Student: The site on this Bacillota histidine kinase is mostly helical, with leucines and alanines lying among charged and polar side chains. How does a binder cover the oily parts while still satisfying the charges?

The target sequence is: MFQVEHYNGTREENYELVIKQLKALIADEPNMIANLANASALLNVFLKEINWVGFYLTDEENMLVLGPFNGLPACVRIPFGRGVCGTAASTKETQLVEDVHQFPGHIACDAASQSEIVVPMVKNGKVIGVLDIDSPIKGRFDKVDQLYLEKFVEVILAEIK

The starting design, an 87-residue minibinder, is: QSRARAEVRRVLDLADKFEEIVDRARESRDLLERAYQVVLEIAREADRVIERYGDTPEGRRLRRFRAIYVQAALRRLQRIREELARQ

In silico complex, binder last:
């Protein structure tokens, strides 16, 4: 799990590289959908052992709607408080889930998914969406992933007016 | 391992340097040229790492970084150059 040899430090630096790439890609683009599409694509190439990465966007009060993503077709609408994504939205806290089948109220959009991390996108106290990443391996994500995916989201949020 | 980390850190430090100066590149042609030279240095340093590590994960990561970051940075500087030329 955490015992990828020489992974410490290298993981952080690899995340820093991808965050630099994101920052450079979105710096001159005002369209949020375009930026999220590139952000999803960037993470999809960078992260190993995942089966889905993408965004849900708040469309109306307390509802997430499918945004740009990479992977198989997914659930289109997820209410706040429902499933891992909805819980991240309602709590405004990252959900780091070792085993999705042990998560109360889990919504199974893809049967292959075993673990998940969802980072809420909060701007000025309002949830504008979530970053959602699934893996077919239990325990795929850890605190290093959480730290840097939160920084990744911060870069996206900084470009939103 | 420590060599690879030092090489990646050097690329990251250069990217930090570019990000510190790029907004100021609008202030003068001298600052724009300095920003351009930093981008070229990023490209050269990334190319050294890419050549050393080849088609390993390290090499592929730096190849992607080089393609995406340097191209985006050059586009941004080209835009600034056009702005300055209209003054």
């Amino acid at each position: 799990m955490f015992q990828v040899e020489h992974y410490n430090g290298t993981r952080e630096e690899n995340y820093e590289l991808v965050i630099k790439q994101l920052k450079a890609l979105i710096a001159d683009e005002p369209n949020m959908i375009a930026n999220l599409a590139n952000a999803s694509a960037l993470l999809n190439v960078f992260l190993k052992e995942i089966n889905w990465v993408g965004f849900y966007l708040t469309d109306e009060e307390n509802m997430l709607v499918l945004g740009p993503f990479n992977g198989l077709p997914a659930c289109v609408r997820i209410p706040f408080g429902r499933g891992v994504c909805g819980t991240a939205a309602s709590t405004k806290e990252t959900q780091l889930v070792e085993d999705v089948h042990q998560f109360p109220g889990h919504i199974a959009c893809d049967a292959a998914s075993q673990s998940e991390i969802v980072v809420p996108m909060v701007k000025n106290g309002k949830v504008i969406g979530v970053l959602d990443i699934d893996s077919p391996i239990k325990g795929r994500f850890d605190k290093v992933d959480q730290l840097y995916l939160e920084k990744f989201v911060e870069v996206i949020l900084a470009e939103i007016k | 391992q420590s060599r690879a980390r030092a090489e990646v850190r050097r690329v990251l430090d250069l990217a930090d340097k570019f990000e510190e100066i790029v907004d100021r590149a609008r202030e003068s042609r001298d600052l724009l040229e300095r920003a351009y030279q930093v981008v070229l240095e990023i490209a050269r340093e990334a190319d050294r790492v890419i050549e050393r590590y080849g088609d390993t994960p390290e090499g592929r990561r730096l190849r992607r970084f080089r393609a995406i970051y340097v191209q985006a940075a050059l586009r941004r500087l080209q835009r600034i150059r056009e702005e300055l030329a209209r003054q």

Tutor: We can examine that change by change. All structures and outcomes here are computed, and none is confirmed by experiment.

Student: What does Gln1Ser do to the binder?

Tutor: It scores below the start. Gln1 only grazes target Thr10, and serine finds no lasting partner. Binder Glu19 also loses its salt bridges to target Lys20 and Lys23, though the contacts do not explain so distant an effect.

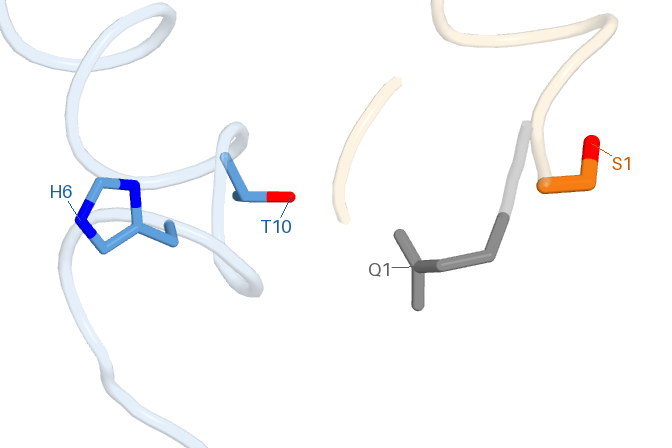
Gln1Ser near target His6 and Thr10, with the old side chain gray, the new one orange and target residues blue. Only one of the repeated predictions is pictured each time, with dashes for its possible hydrogen bonds; only those that persist from model to model count as bonds in the text.

Student: And Ile68Leu, in the third helix?

Tutor: A large predicted loss. Ile68 rests against target Gln21 and Leu25, whereas the leucine design cannot be placed reliably. The two are isomers, so branching probably matters here.

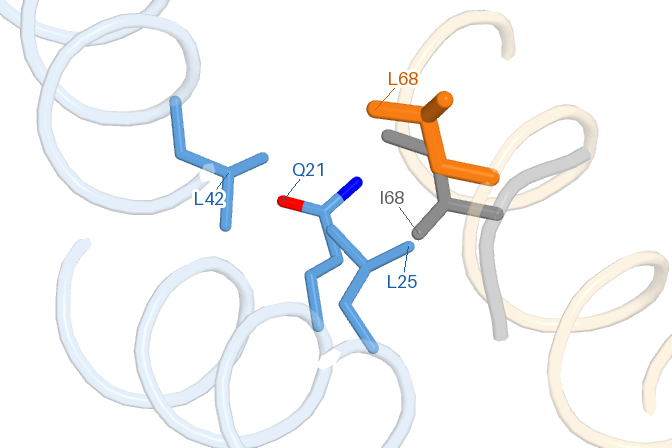
Ile68Leu with target Gln21, Leu25 and Leu42.

Student: How does Arg5His fare, in the first helix?

Tutor: It is predicted to strengthen binding and becomes the running best. Arginine lies against target Gly9, while histidine packs against target Glu13 and hydrogen-bonds to it. The compact polar ring may suit that carboxylate, although binder Arg9 gives up its salt bridge to it.

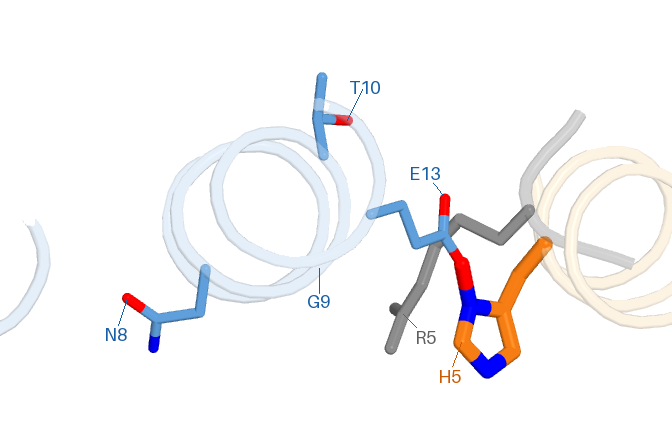
Arg5His with target Asn8, Gly9, Thr10 and Glu13.

Student: What about Ile68Ala?

Tutor: It scores far below the running best. Alanine hardly reaches target Gln21 and no longer covers Leu25. Together with the leucine result, this suggests a need for both bulk and shape.

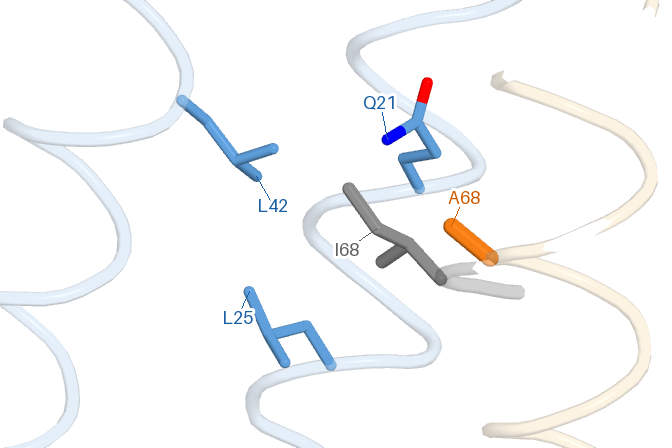
Ile68Ala with target Gln21, Leu25 and Leu42.

Student: Suppose we take Ala4Leu + Arg76His.

Tutor: That is a predicted gain, and both changes carry forward. Neither residue at binder position 4 makes steady contact. Arg76 touches target Ala27 and pairs with Asp28; His76 packs against Asp28, and binder Arg79 takes up the salt bridge. That rearrangement may help, but neither change can be credited alone.

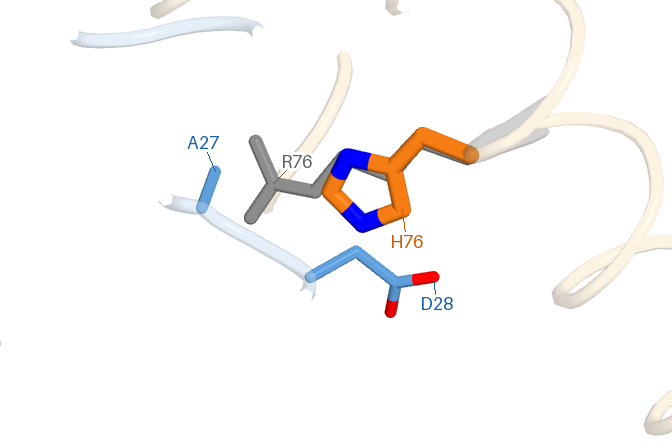
Arg76His with target Ala27 and Asp28.

Student: What happens with Arg61Ser, in the third helix?

Tutor: It scores about level with the running best, so arginine stays. Packing against target Asn14 gives way to a hydrogen bond with it, apparently an even trade.

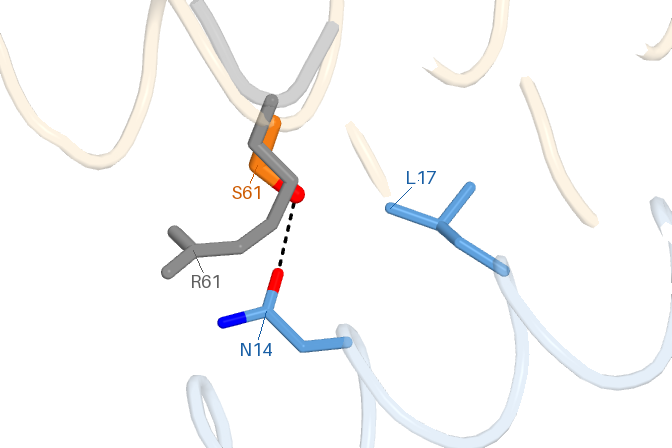
Arg61Ser with target Asn14 and Leu17.

Student: And Arg61Leu + Phe65Gln?

Tutor: The pair is predicted to destabilize the complex greatly. Arg61 meets target Asn14, and Phe65 covers target Leu17 and Gln21, but the variant has no dependable placement. A nonpolar group by the asparagine and an amide by the leucine could each be a mismatch.

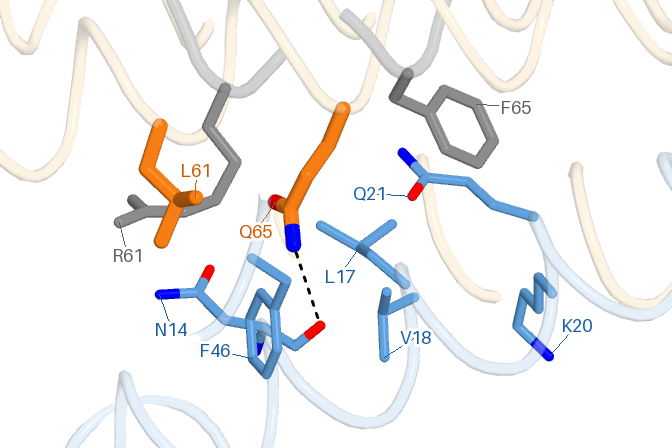
Arg61Leu + Phe65Gln with target Asn14, Leu17, Gln21 and Phe46.

Student: How about Arg61His + Phe65Ser?

Tutor: This design scores below the running best. His61 still touches target Asn14, bonds to its backbone and reaches Phe46. Ser65 keeps both of phenylalanine's partners and hydrogen-bonds to target Gln21. These bonds may not repay the lost ring surface, though the two effects cannot be separated.

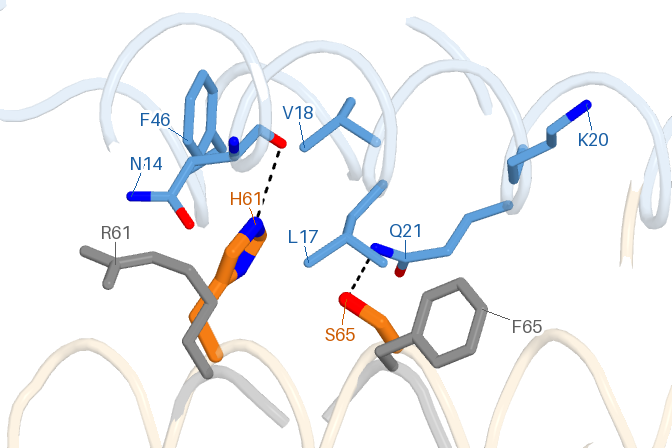
Arg61His + Phe65Ser with target Asn14, Leu17, Gln21 and Phe46.

Student: What does Phe65Tyr do?

Tutor: It is predicted to weaken binding sharply, and the binder's position becomes uncertain. Where phenylalanine fits against target Leu17 and Gln21, an added hydroxyl might lack room or a hydrogen-bond partner.

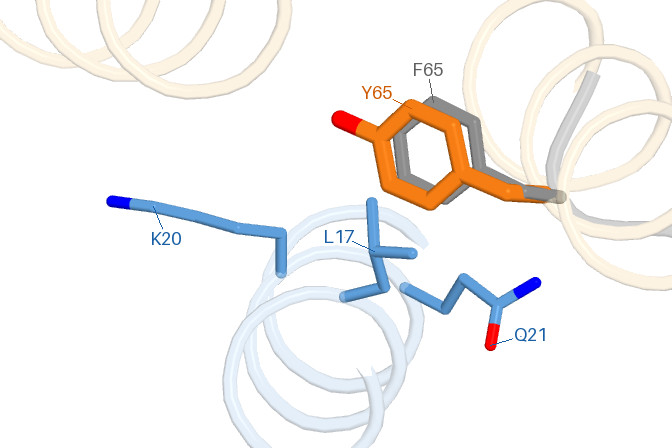
Phe65Tyr with target Leu17, Lys20 and Gln21.

Student: And Arg9Thr + Leu12Ala, in the first helix?

Tutor: The predicted loss is large. Arg9's salt bridge to target Glu16 disappears, with threonine only brushing Glu13. Leu12 covers target Glu16 and Leu17, whereas alanine just skims Leu17 and Lys20. Lost charge pairing and lost burial could both contribute.

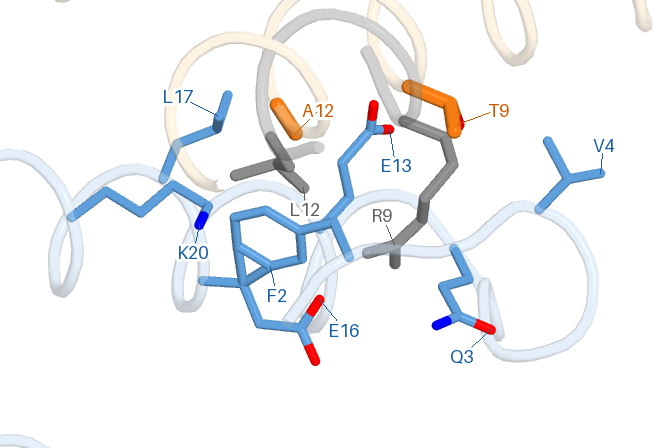
Arg9Thr + Leu12Ala with target Glu13, Glu16, Leu17 and Lys20.

Student: What comes of Arg64Pro?

Tutor: It falls far below the running best. Arginine leans on target Val45, while proline leaves it and scarcely meets Gln21. Lacking a backbone NH, proline probably also distorts the third helix.

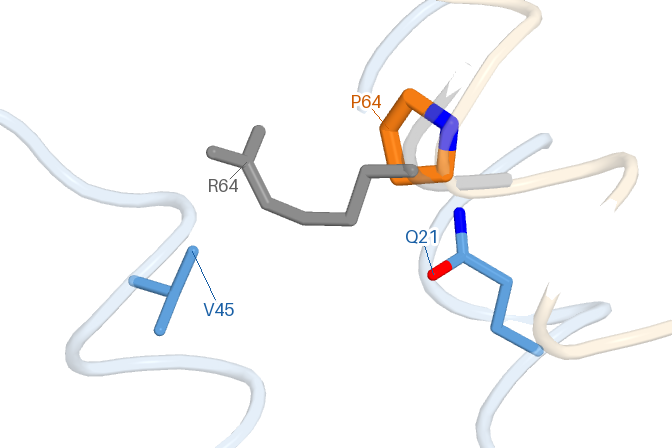
Arg64Pro with target Gln21 and Val45.

Student: How does Phe65Val compare?

Tutor: It is a predicted loss, though milder than with tyrosine. Valine keeps target Leu17 but loses Gln21, which binder Tyr69 now touches. Being nonpolar seems insufficient without the ring's reach.

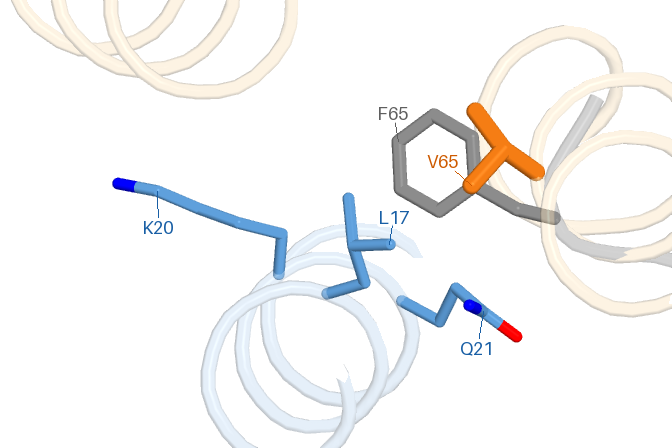
Phe65Val with target Leu17, Lys20 and Gln21.

Student: What if His5Arg restores the original residue?

Tutor: The prediction is essentially unchanged, and histidine stays. Arginine replaces the hydrogen bond to target Glu13 with a salt bridge and also bonds to the Gly9 backbone. In this background either residue engages Glu13, which may be why histidine's earlier advantage does not recur.

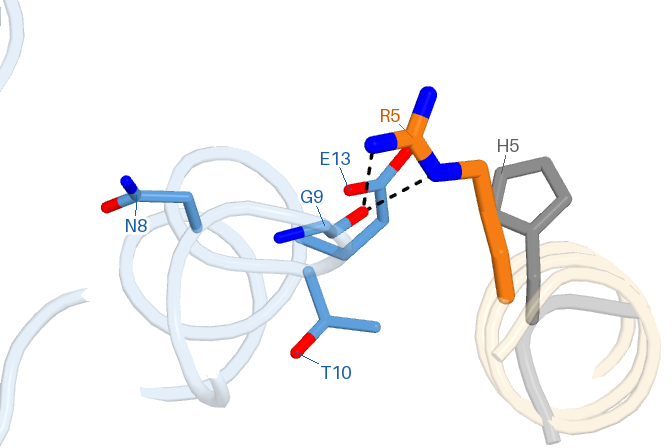
His5Arg with target Asn8, Gly9, Thr10 and Glu13.

Student: And Val8Asp + Arg9His?

Tutor: Together they are predicted to weaken binding greatly. Val8 packs against target Glu13 and Leu17, while aspartate sets a negative charge beside Glu13. His9 hydrogen-bonds to that glutamate but forfeits arginine's salt bridge to target Glu16. Repulsion is plausible, though not isolated.

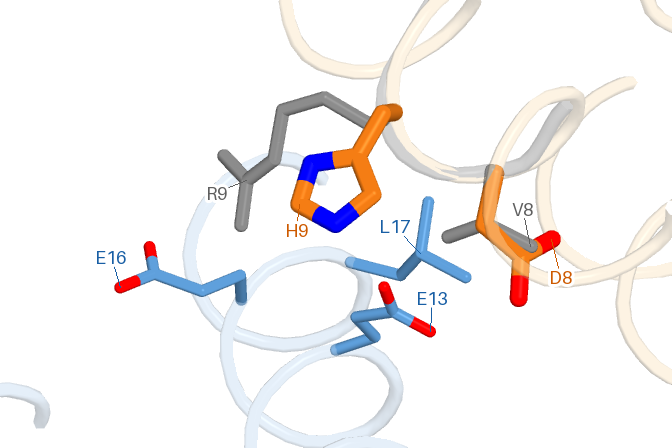
Val8Asp + Arg9His with target Glu13, Glu16 and Leu17.

Student: What about Val8Ala + Asp16Ser?

Tutor: That scores far below the running best, with no trustworthy arrangement of the complex. It trims the valine covering target Glu13 and Leu17 and removes the charge paired with target Lys20. Either could be responsible.

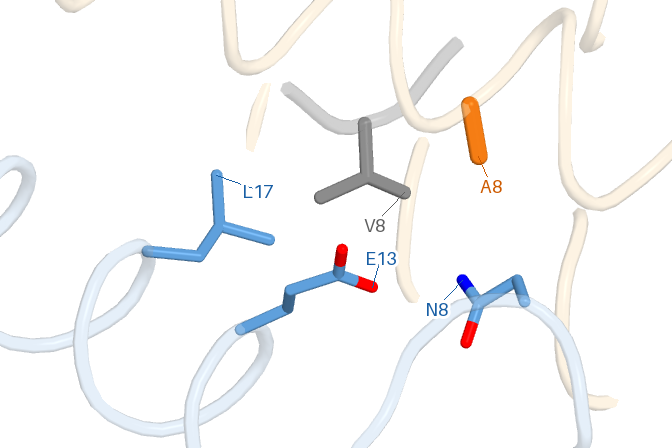
Val8Ala with target Asn8, Glu13 and Leu17.

Student: What does Glu58Ala do, early in the third helix?

Tutor: It is predicted to stabilize the complex and becomes the running best. Glutamate has no steady partner, whereas alanine packs against target Tyr7 and forms a backbone-to-backbone hydrogen bond with it. Binder Tyr53 also reaches Tyr7, and Gln1 bonds to the backbone of target His6. A small, uncharged side chain probably lets this target loop approach.

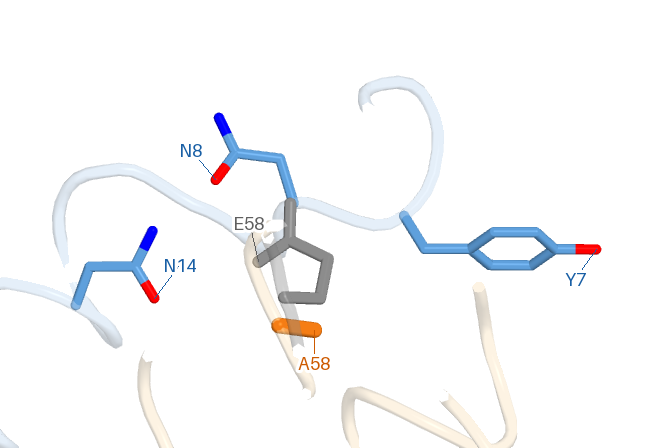
Glu58Ala with target Tyr7, Asn8 and Asn14.

Student: And Arg79Lys?

Tutor: There is no clear predicted difference, so arginine remains. Its salt bridge to target Asp28 dwindles to a faint contact with lysine, suggesting that this pairing is dispensable.

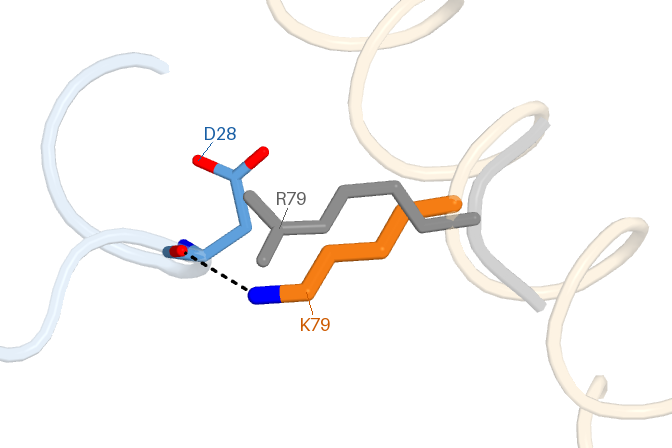
Arg79Lys with target Asp28.

Student: How does Glu19Arg + Arg79Lys fare?

Tutor: It brings a large predicted loss, and the pose is unreliable. Since Arg79Lys alone is neutral, Glu19Arg is the likely cause. Glutamate pairs with target Lys20 and Lys23, and arginine would confront both with a positive charge.

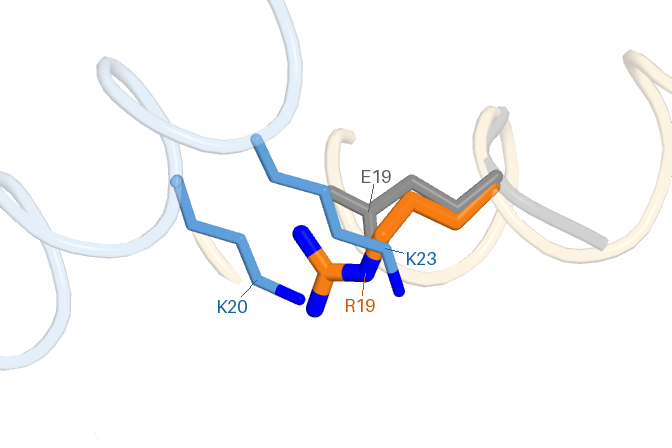
Glu19Arg, laid onto the earlier design's pose, with target Lys20 and Lys23.

Student: Which design is best overall?

Tutor: The one carrying Ala4Leu + Arg5His + Glu58Ala + Arg76His. It scores far above the start and has a confidently predicted interface.

Its sequence is: QSRLHAEVRRVLDLADKFEEIVDRARESRDLLERAYQVVLEIAREADRVIERYGDTPAGRRLRRFRAIYVQAALRHLQRIREELARQ

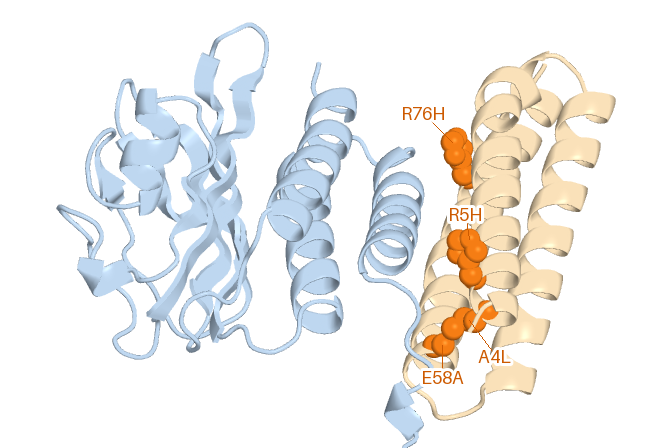
The whole final complex, with the target pale blue, the binder pale orange and side chains that differ from the start as orange spheres.

Student: So what does this target want from a binder?

Tutor: The predictions favor a closely fitted nonpolar center, with binder Ile68 against target Gln21 and Leu25, and binder Phe65 against target Leu17 and Gln21. Binder Val8 and Leu12 also cover that leucine, though their evidence comes from paired changes.

Around this center they favor complementary charges: binder Glu19 facing target Lys20 and Lys23, and probably binder Asp16 and Arg9 facing target Lys20 and Glu16, respectively. Small Ala58 suits the target's Tyr7 loop. Binder positions 5, 61 and 79 accept the alternative polar side chains tried singly.

They disfavor shrinking or reshaping the central side chains, adding a hydroxyl to Phe65, putting proline within the third helix, and placing like charges beside the target's glutamates or lysines.